Substitutions in an antibody Fv against a DUF2846 domain-containing protein

The target was a DUF2846 domain-containing protein from Pseudomonadota, possibly one domain of a longer chain. Its site spanned several strands and adjoining loops, mixing acidic side chains with hydrophobic patches.

Target sequence: MSAIPRLAFATLIQSLSLVATSAAPGPSELTGAQIKTVFVGNVISEGAHWSAYLLPDGRTKSIELGRPHQGHWKIVGKELCVSISTGVEPECWTVLRKGKAYLLRAHGQDLYEVTPEPLSSKYPFD

Starting Fv: VH: QVQLVQSGAEVKKPGASVKVSCKASGYNFLALYMHWVRQAPGQGLEWMGETRVYRGRTTYNEKFKGKATMTRDTSTSTAYMELSSLRSEDTAVYYCTILHSLKKDLRYWGQGTLVTVSS VL: DIVMTQTPLSLSVTPGQPASISCRSSQSLLRFNGNDYLEWYLQKPGQSPKLLIYKASNRASGVPDRFSGSGSGTDFTLKISRVEAEDVGVYYCFQFFYEQYTFGQGTKLEIK

The predicted pose of the binder on its target:
């Protein structure tokens, strides 16, 4: 077993593939460009406490605990930053794809699972 | 398995302060809205306020502004509620709770902490 | 604040008979997603409150099917089709629609 390309070694065949497969991705992290494509122009909902509409012009319209807010979003590197509440610092997340849904991650923790969807009449975002 | 474990009962004199702790386990603490509810002896339930743990923002019931201070420590997954200038009418059981209206499996209550204020 | 008004405040029921508790809110609890943000809790003697019903009509996990919630907007009802001895305690409705979140006054259920 002198080279990785041969992988005929009893020591490594599936193990090198297993190192590659043990590094096999969980949810894929989105780039900033991918975040823009998936999220901008769409509504995301935390499910219990807030929903937010990310307008193409950089504005955010949200409802939190029944109260409407207005603010802004931006993408900085691979993070999406969204103003959920008026006068509060935005929440900033990296985004991971999980099937048809996305995980919003901060501080190494998956905080929310969202499925961005088009604005519709079920939302009060005009 | 989610658990909310509160600090033990306290007996205080009028004018003192008390700080009740609520340690959360089995859940992502940063994603929580932690609520506090009080129940005076023989009385109903009264919502006191909440902390959105992510940045520690607290929303108070107006009745308890200036009386209650709600904080959290993310390194210990612990929420706190402090009452100042205690009076006898502050005698109650105080609960921490996770109140989610859309997710049935995220309804957890602490065991309650009795605070007794007597001279 | 949204005022939650329960009737009756006290209820004495023969075992096996139905019971009904009304909750009225001073404002609609119906959100744009089609859900009413109204919950029902039971607090048994010496215990913390436990969720019975969420979103006005959905039974929480482990709650017997003799409990049912109904209503929308401002008027809500909790029904127990056949009261059992273990159902003794205080029932609260709770609005989670708009802060300042509020409980009803409570309805004490006793066995007669």
């Amino acid at each position: 077993m002198s080279a990785i390309p041969r992988l005929a070694f009893a020591t490594l065949i599936q193990s090198l593939s297993l190192v590659a497969t043990s590094a096999a991705p969980g949810p894929s992290e989105l780039t900033g460009a991918q975040i823009k494509t998936v999220f901008v122009g769409n509504v995301i909902s935390e499910g219990a406490h807030w929903s937010a509409y990310l307008l193409p012009d950089g504005r955010t319209k949200s409802i939190e605990l029944g109260r409407p807010h207005q603010g802004h979003w931006k993408i900085v590197g691979k993070e999406l930053c969204v103003s959920i509440s008026t006068g509060v610092e935005p929440e900033c997340w990296t985004v991971l794809r999980k099937g048809k849904a996305y995980l919003l991650r901060a501080h190494g923790q998956d905080l929310y699972e969202v499925t961005p969807e088009p604005l519709s009449s079920k939302y009060p975002f005009d | 398995q989610v658990q909310l474990v509160q600090s033990g009962a306290e007996v205080k004199k009028p004018g003192a302060s008390v700080k009740v702790s609520c340690k959360a386990s089995g859940y992502n603490f940063l994603a929580l809205y932690m609520h506090w509810v009080r129940q005076a002896p023989g009385q109903g339930l009264e919502w006191m306020g909440e902390t959105r743990v992510y940045r520690g923002r607290t929303t108070y019931n107006e009745k308890f502004k200036g009386k209650a201070t709600m904080t959290r420590d993310t390194s210990t997954s612990t929420a706190y509620m402090e009452l100042s200038s205690l009076r006898s009418e502050d005698t109650a059981v105080y609960y921490c709770t996770i109140l989610h209206s859309l997710k049935k499996d995220l309804r957890y209550w602490g065991q309650g902490t009795l605070v007794t204020v007597s001279s | 604040d949204i005022v939650m008004t329960q009737t009756p405040l006290s209820l004495s029921v023969t075992p096996g008979q139905p019971a009904s508790i009304s909750c009225r809110s001073s404002q609609s609890l119906l959100r744009f997603n089609g859900n009413d943000y109204l919950e029902w809790y039971l607090q048994k003697p010496g215990q913390s409150p436990k969720l019975l019903i969420y979103k006005a009509s959905n039974r929480a996990s482990g709650v017997p099917d003799r409990f049912s919630g109904s209503g929308s907007g401002t008027d809500f009802t909790l029904k127990i089709s056949r009261v059992e001895a273990e159902d003794v305690g205080v029932y609260y409705c709770f609005q989670f629609f708009y802060e300042q979140y509020t409980f009803g006054q409570g309805t004490k259920l006793e066995i007669k």

All structures and binding outcomes here came from calculation, not experiment. Residues are numbered sequentially along each chain, not by an antibody convention.

In the starting model, heavy-chain Arg52, Arg55 and Arg57 of CDR-H2 formed salt bridges with target Glu91, Glu89 and Glu64, respectively. CDR-H1 reached the target's His107 to Leu111 stretch, CDR-H3 lay by target Gly47 and His49, and CDR-L3 met target Arg67. Each candidate was made from, and compared with, the best design so far, the incumbent.

1. The candidate with heavy-chain Y54E and H100S looked, in prediction, like a far worse binder than the incumbent. Tyr54 in CDR-H2 had rested against target Glu91, Ala106, His107 and Leu111, and His100 in CDR-H3 against target His49. The candidate could not be placed reliably. A carboxylate probably suited that partly hydrophobic, partly acidic patch poorly, but the cost could not be divided between the substitutions.

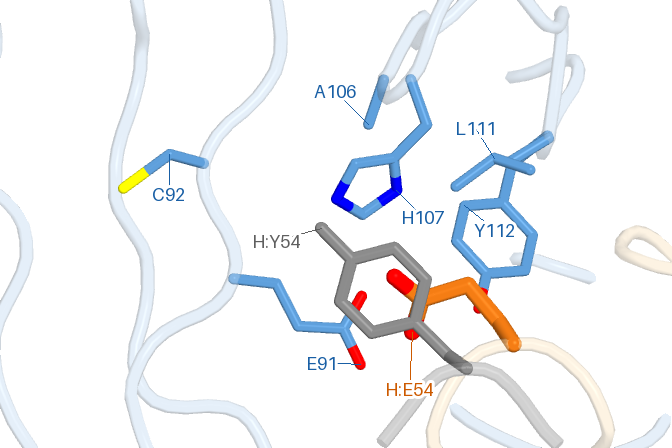
Heavy-chain Y54E near target Glu91, Ala106, His107 and Leu111, with the old side chain gray, the new one orange and target residues blue. Dashes in these pictures mark polar contacts in a single prediction; the text counts only contacts that most of the models share.

2. With heavy-chain R57S, binding was predicted to be severely compromised. Arg57 had paired with target Glu64 and leaned on target Val88, and no dependable complex emerged with serine. Short and neutral, serine presumably supplied neither the charge for the glutamate nor the reach for the valine.

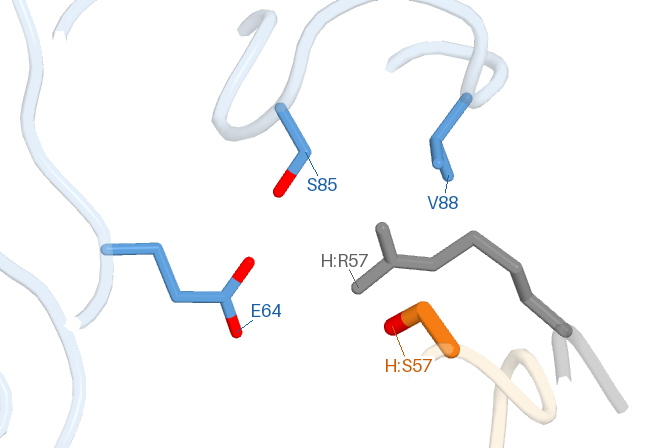
Heavy-chain R57S with target Glu64, Ser85 and Val88.

3. With heavy-chain Y33R and R55N, modelled engagement faded sharply. Tyr33 in CDR-H1 had lain against target His49 and Leu65 and hydrogen-bonded to target Glu64. Arg55 had bridged to target Glu89 and bonded to the backbone of target Pro90. The new geometry was uncertain, so the missing ring, the missing salt bridge or both could have been responsible.

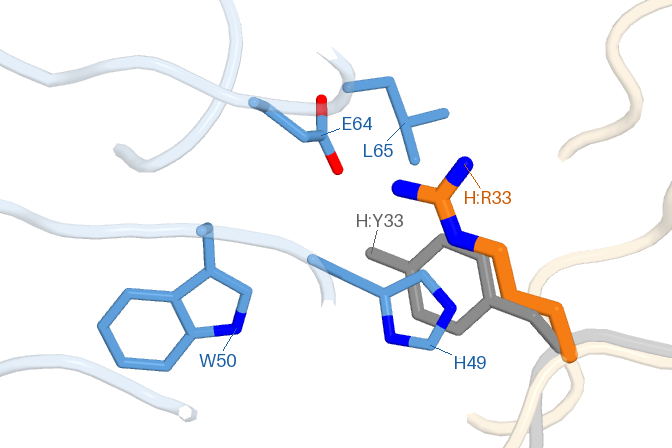
Heavy-chain Y33R, laid onto the earlier design's pose, with target His49, Trp50, Glu64 and Leu65.

4. The heavy-chain Y54M substitution hurt predicted binding. No trustworthy placement showed whether methionine kept the tyrosine's contacts with target Glu91, Ala106, His107 and Leu111. Because it came alone, the substitution suggested that a flexible hydrophobic chain could not replace a flat phenolic ring there.

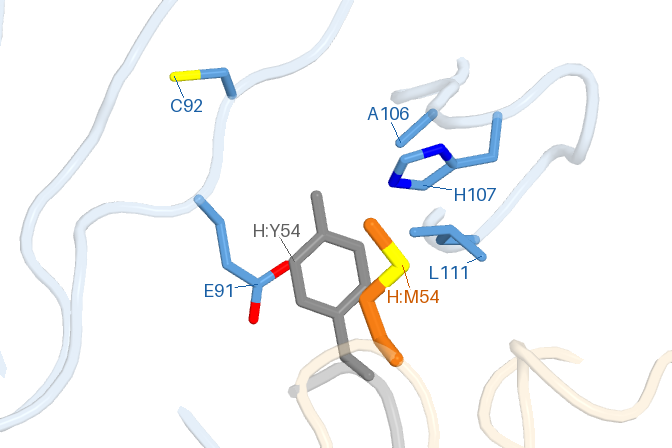
Heavy-chain Y54M with target Glu91, Ala106, His107 and Leu111.

5. The candidate with heavy-chain Y54F and light-chain R31L was expected to bind far less avidly than the incumbent. Phenylalanine kept the ring that had met the target's Leu111 patch but lacked the hydroxyl, while Arg31 in CDR-L1 had only grazed target Ile63, Leu65 and Gly66. The complex was too uncertain to read. The hydroxyl may have mattered, but so may the arginine.

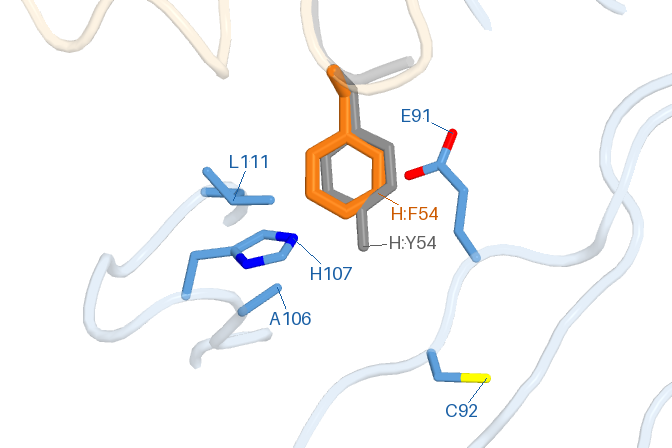
Heavy-chain Y54F with target Glu91, Cys92, Ala106, His107 and Leu111.

6. The light-chain E99A candidate was computed to be the stronger binder and became the incumbent. Glu99 in CDR-L3 had held target Arg67 through packing, a salt bridge and a hydrogen bond from its own backbone. Alanine kept that hydrogen bond and added a backbone-to-backbone one with target Leu65. Heavy-chain Thr59 now met target Leu65, and light-chain Phe96 reached target His49 as heavy-chain His100 left it. The smaller side chain perhaps let the loop seat more closely, outweighing the lost salt bridge.

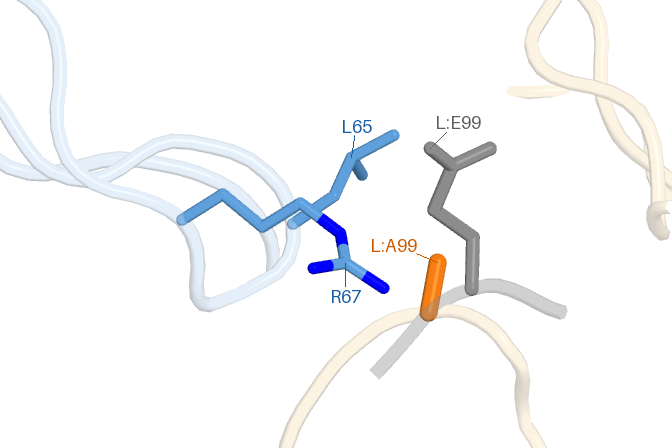
Light-chain E99A with target Leu65 and Arg67.

7. The candidate with heavy-chain R52F and light-chain F32Y looked like a much poorer binder in the model. Arg52 had by then been bridging target Glu64 and Glu91 and hydrogen-bonding to target Tyr112, whereas phenylalanine merely rested on that tyrosine. In CDR-L1, Tyr32 kept the contacts of Phe32 with target Tyr123 and Pro124 and added target Lys122. Despite some gains elsewhere, light-chain Ala99 lost its bond to target Leu65. Removing a positive charge between glutamates seemed the likelier cause, though it was not isolated.

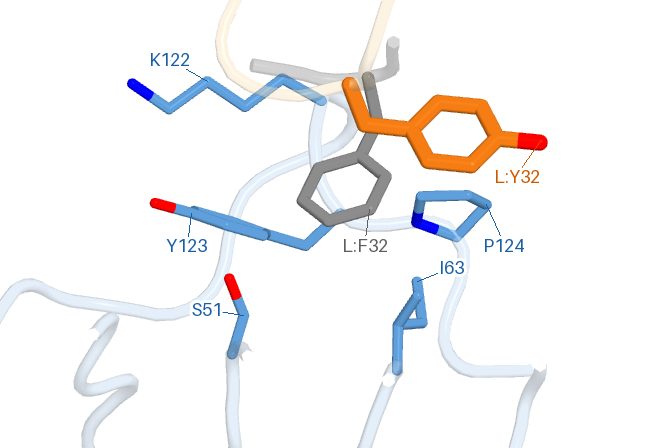
Light-chain F32Y with target Ser51, Ile63, Lys122, Tyr123 and Pro124.

8. With heavy-chain L102I, binding was predicted to improve, and the substitution was carried forward. Leu102 in CDR-H3 had lain against target Asp110, Leu111 and Tyr112, while isoleucine lay against target Glu46, Gly47 and Ala48. Heavy-chain Tyr54 gained a hydrogen bond to the backbone of target Cys92, and light-chain Tyr101 met target Leu65, although heavy-chain Arg57 let go of target Ser85 and Val88. Branching at the beta carbon may have shifted the loop, so the benefit need not have been local.

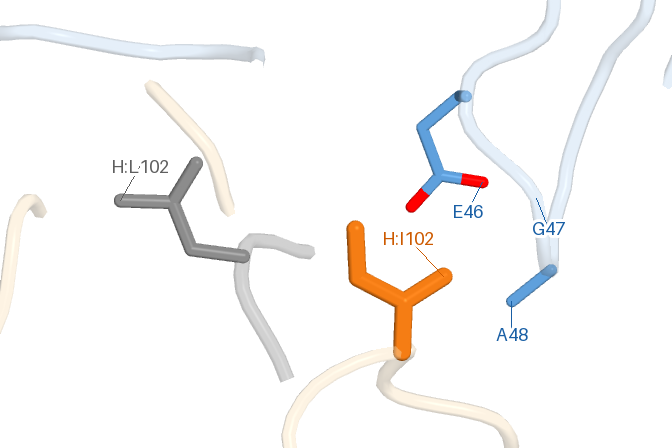
Heavy-chain L102I, with the old binder laid onto the new pose, beside target Glu46, Gly47 and Ala48.

9. With heavy-chain R57E and light-chain R31L, predicted engagement fell away steeply. Arg57 had retained its salt bridge to target Glu64, while Arg31 had only brushed target Gly66. No reliable arrangement was found for the candidate. Charge reversal beside a glutamate was a plausible cause, consistent with the serine result, but the light-chain substitution could have contributed.

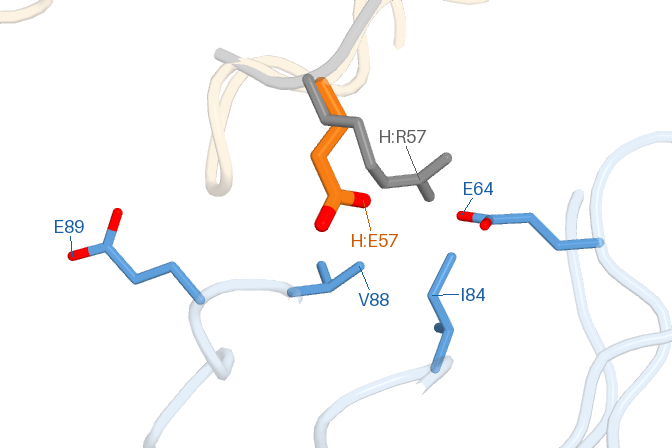
Heavy-chain R57E, laid onto the earlier design's pose, with target Glu64, Ile84, Val88 and Glu89.

10. Heavy-chain Y54Q and S101N together hurt computed binding badly. Glutamine still touched target Glu91 and Leu111 but lost the tyrosine's contact with target Ala106 and its bond to target Cys92. In CDR-H3, Ser101 had skimmed target Ala48, and asparagine lay just as loosely by target Glu46. The CDR-H2 arginines also rearranged their contacts. Poorer filling of the tyrosine's site probably contributed, though an effect of the asparagine could not be excluded.

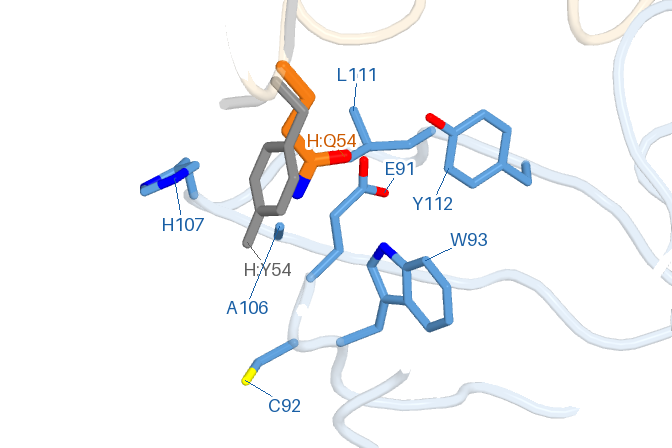
Heavy-chain Y54Q with target Glu91, Cys92, Ala106 and Leu111.

11. The heavy-chain Y54L candidate was expected to bind less avidly than the incumbent. Like glutamine, leucine reached target Glu91 and Leu111 but missed target Ala106 and the Cys92 backbone. A new hydrogen bond from heavy-chain Asn28 to target Gln109 did not compensate. Taken with the other replacements, this suggested that the site favored a ring and a hydroxyl together.

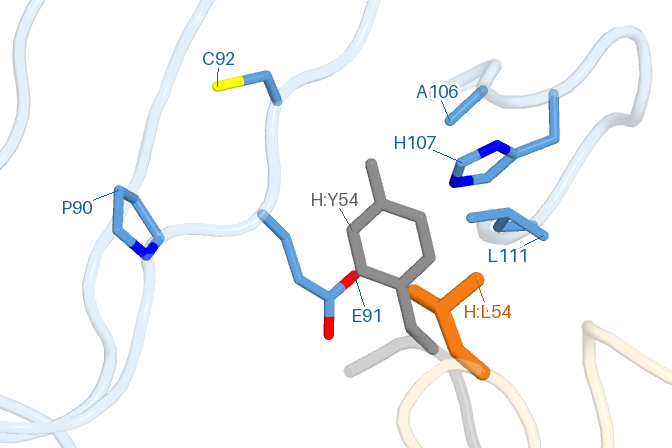
Heavy-chain Y54L with target Glu91, Cys92, Ala106 and Leu111.

12. Built with heavy-chain L30Y and light-chain Y101R, this candidate was the stronger predicted binder and became the incumbent. Leu30 in CDR-H1 had touched target His107; tyrosine kept that contact and added packing against target Gln109, to which its backbone also hydrogen-bonded. In CDR-L3, Arg101 preserved the contact of Tyr101 with target Leu65 and added a hydrogen bond to target His49, as did heavy-chain Glu50. The losses included the salt bridge from heavy-chain Arg52 to target Glu91. Heavy-chain Arg57 regained target Val88 but approached the like charge of target Arg67. Both new side chains offered extra reach, and neither could be credited alone.

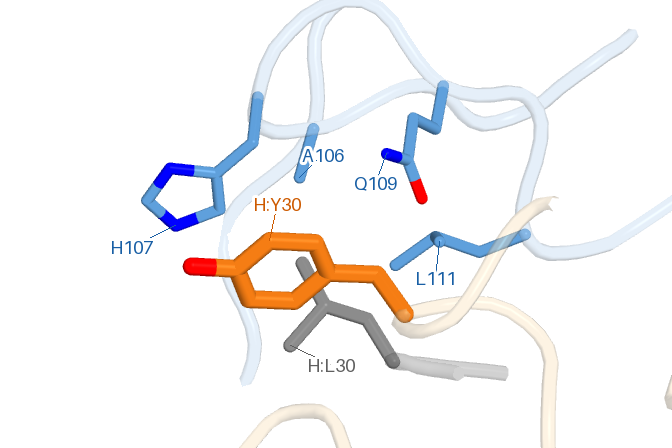
Heavy-chain L30Y with target Ala106, His107, Gln109 and Leu111.

13. The heavy-chain E50S candidate looked like a worse binder by calculation. Glu50 in CDR-H2 had hydrogen-bonded to target His49, whereas serine made no persistent contact. Heavy-chain Tyr33 picked up target Trp50 and Glu64, but heavy-chain Tyr30 lost its hold on target Gln109. Serine was probably too short to partner the histidine as the carboxylate had.

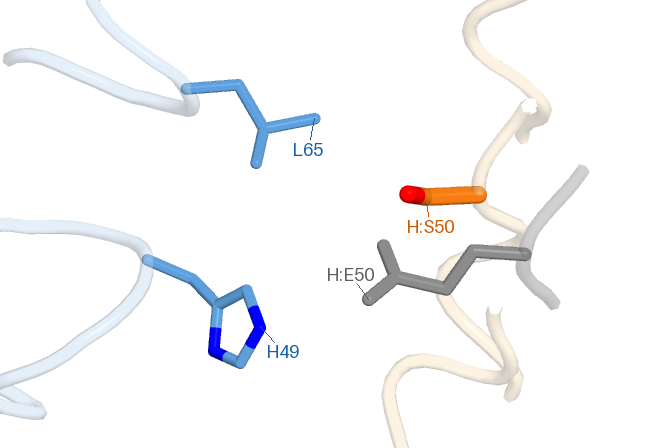
Heavy-chain E50S with target His49 and Leu65.

14. With heavy-chain Y33L and R57K, binding was predicted to be heavily compromised. Tyr33 had rested on target His49, and Arg57 had paired with target Glu64 while lying along target Ser85 and Val88. The candidate's placement remained unresolved. Lysine kept the charge without the broad guanidinium group, and leucine kept hydrophobicity without the ring, so either loss might have mattered.

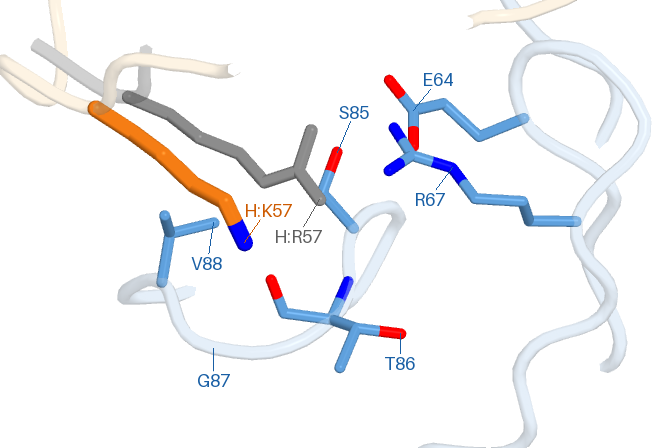
Heavy-chain R57K, laid onto the earlier design's pose, with target Glu64, Arg67, Ser85 and Val88.

The best design overall was candidate 12, carrying heavy-chain L30Y and L102I with light-chain E99A and Y101R. It was predicted to bind far better than the starting Fv, and its interface was modelled with confidence.

Final Fv: VH: QVQLVQSGAEVKKPGASVKVSCKASGYNFYALYMHWVRQAPGQGLEWMGETRVYRGRTTYNEKFKGKATMTRDTSTSTAYMELSSLRSEDTAVYYCTILHSIKKDLRYWGQGTLVTVSS VL: DIVMTQTPLSLSVTPGQPASISCRSSQSLLRFNGNDYLEWYLQKPGQSPKLLIYKASNRASGVPDRFSGSGSGTDFTLKISRVEAEDVGVYYCFQFFYAQRTFGQGTKLEIK

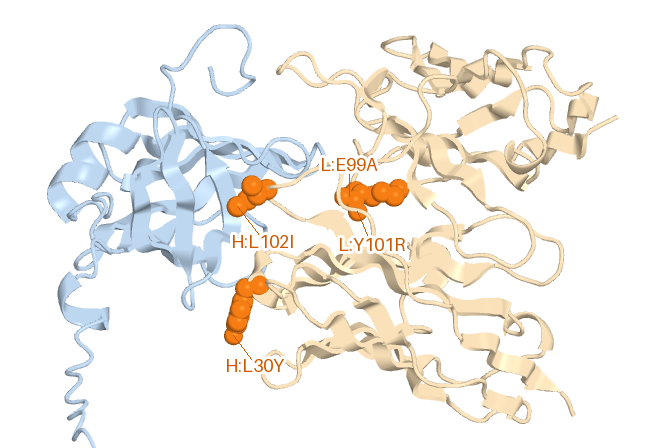
The whole final complex, with the target pale blue, the binder pale orange and side chains that differ from the start as orange spheres.

The predictions favored an interface anchored by CDR-H2. Single substitutions gave the clearest support for heavy-chain Tyr54, with its ring against target Ala106 and Leu111 and a hydrogen bond to the target's Cys92 backbone, for heavy-chain Arg57 opposite target Glu64, and for heavy-chain Glu50 at target His49. Keeping heavy-chain Tyr33, Arg52 and Arg55 and light-chain Arg31 also looked prudent, though that evidence came only from paired substitutions.

Around this core, the predictions favored a small residue at light-chain 99, where the backbone met target Leu65, and isoleucine over leucine at heavy-chain 102. In the final model that isoleucine lay along target Asp110 to Glu113, so no fixed contact explained its advantage. Heavy-chain Tyr30 by target Gln109 and light-chain Arg101 by target His49 were favored as a pair. The changes to avoid were non-aromatic replacements for heavy-chain Tyr54, shortening heavy-chain Glu50 or Arg57 and, less certainly, removing or reversing positive charges that faced the target's glutamates.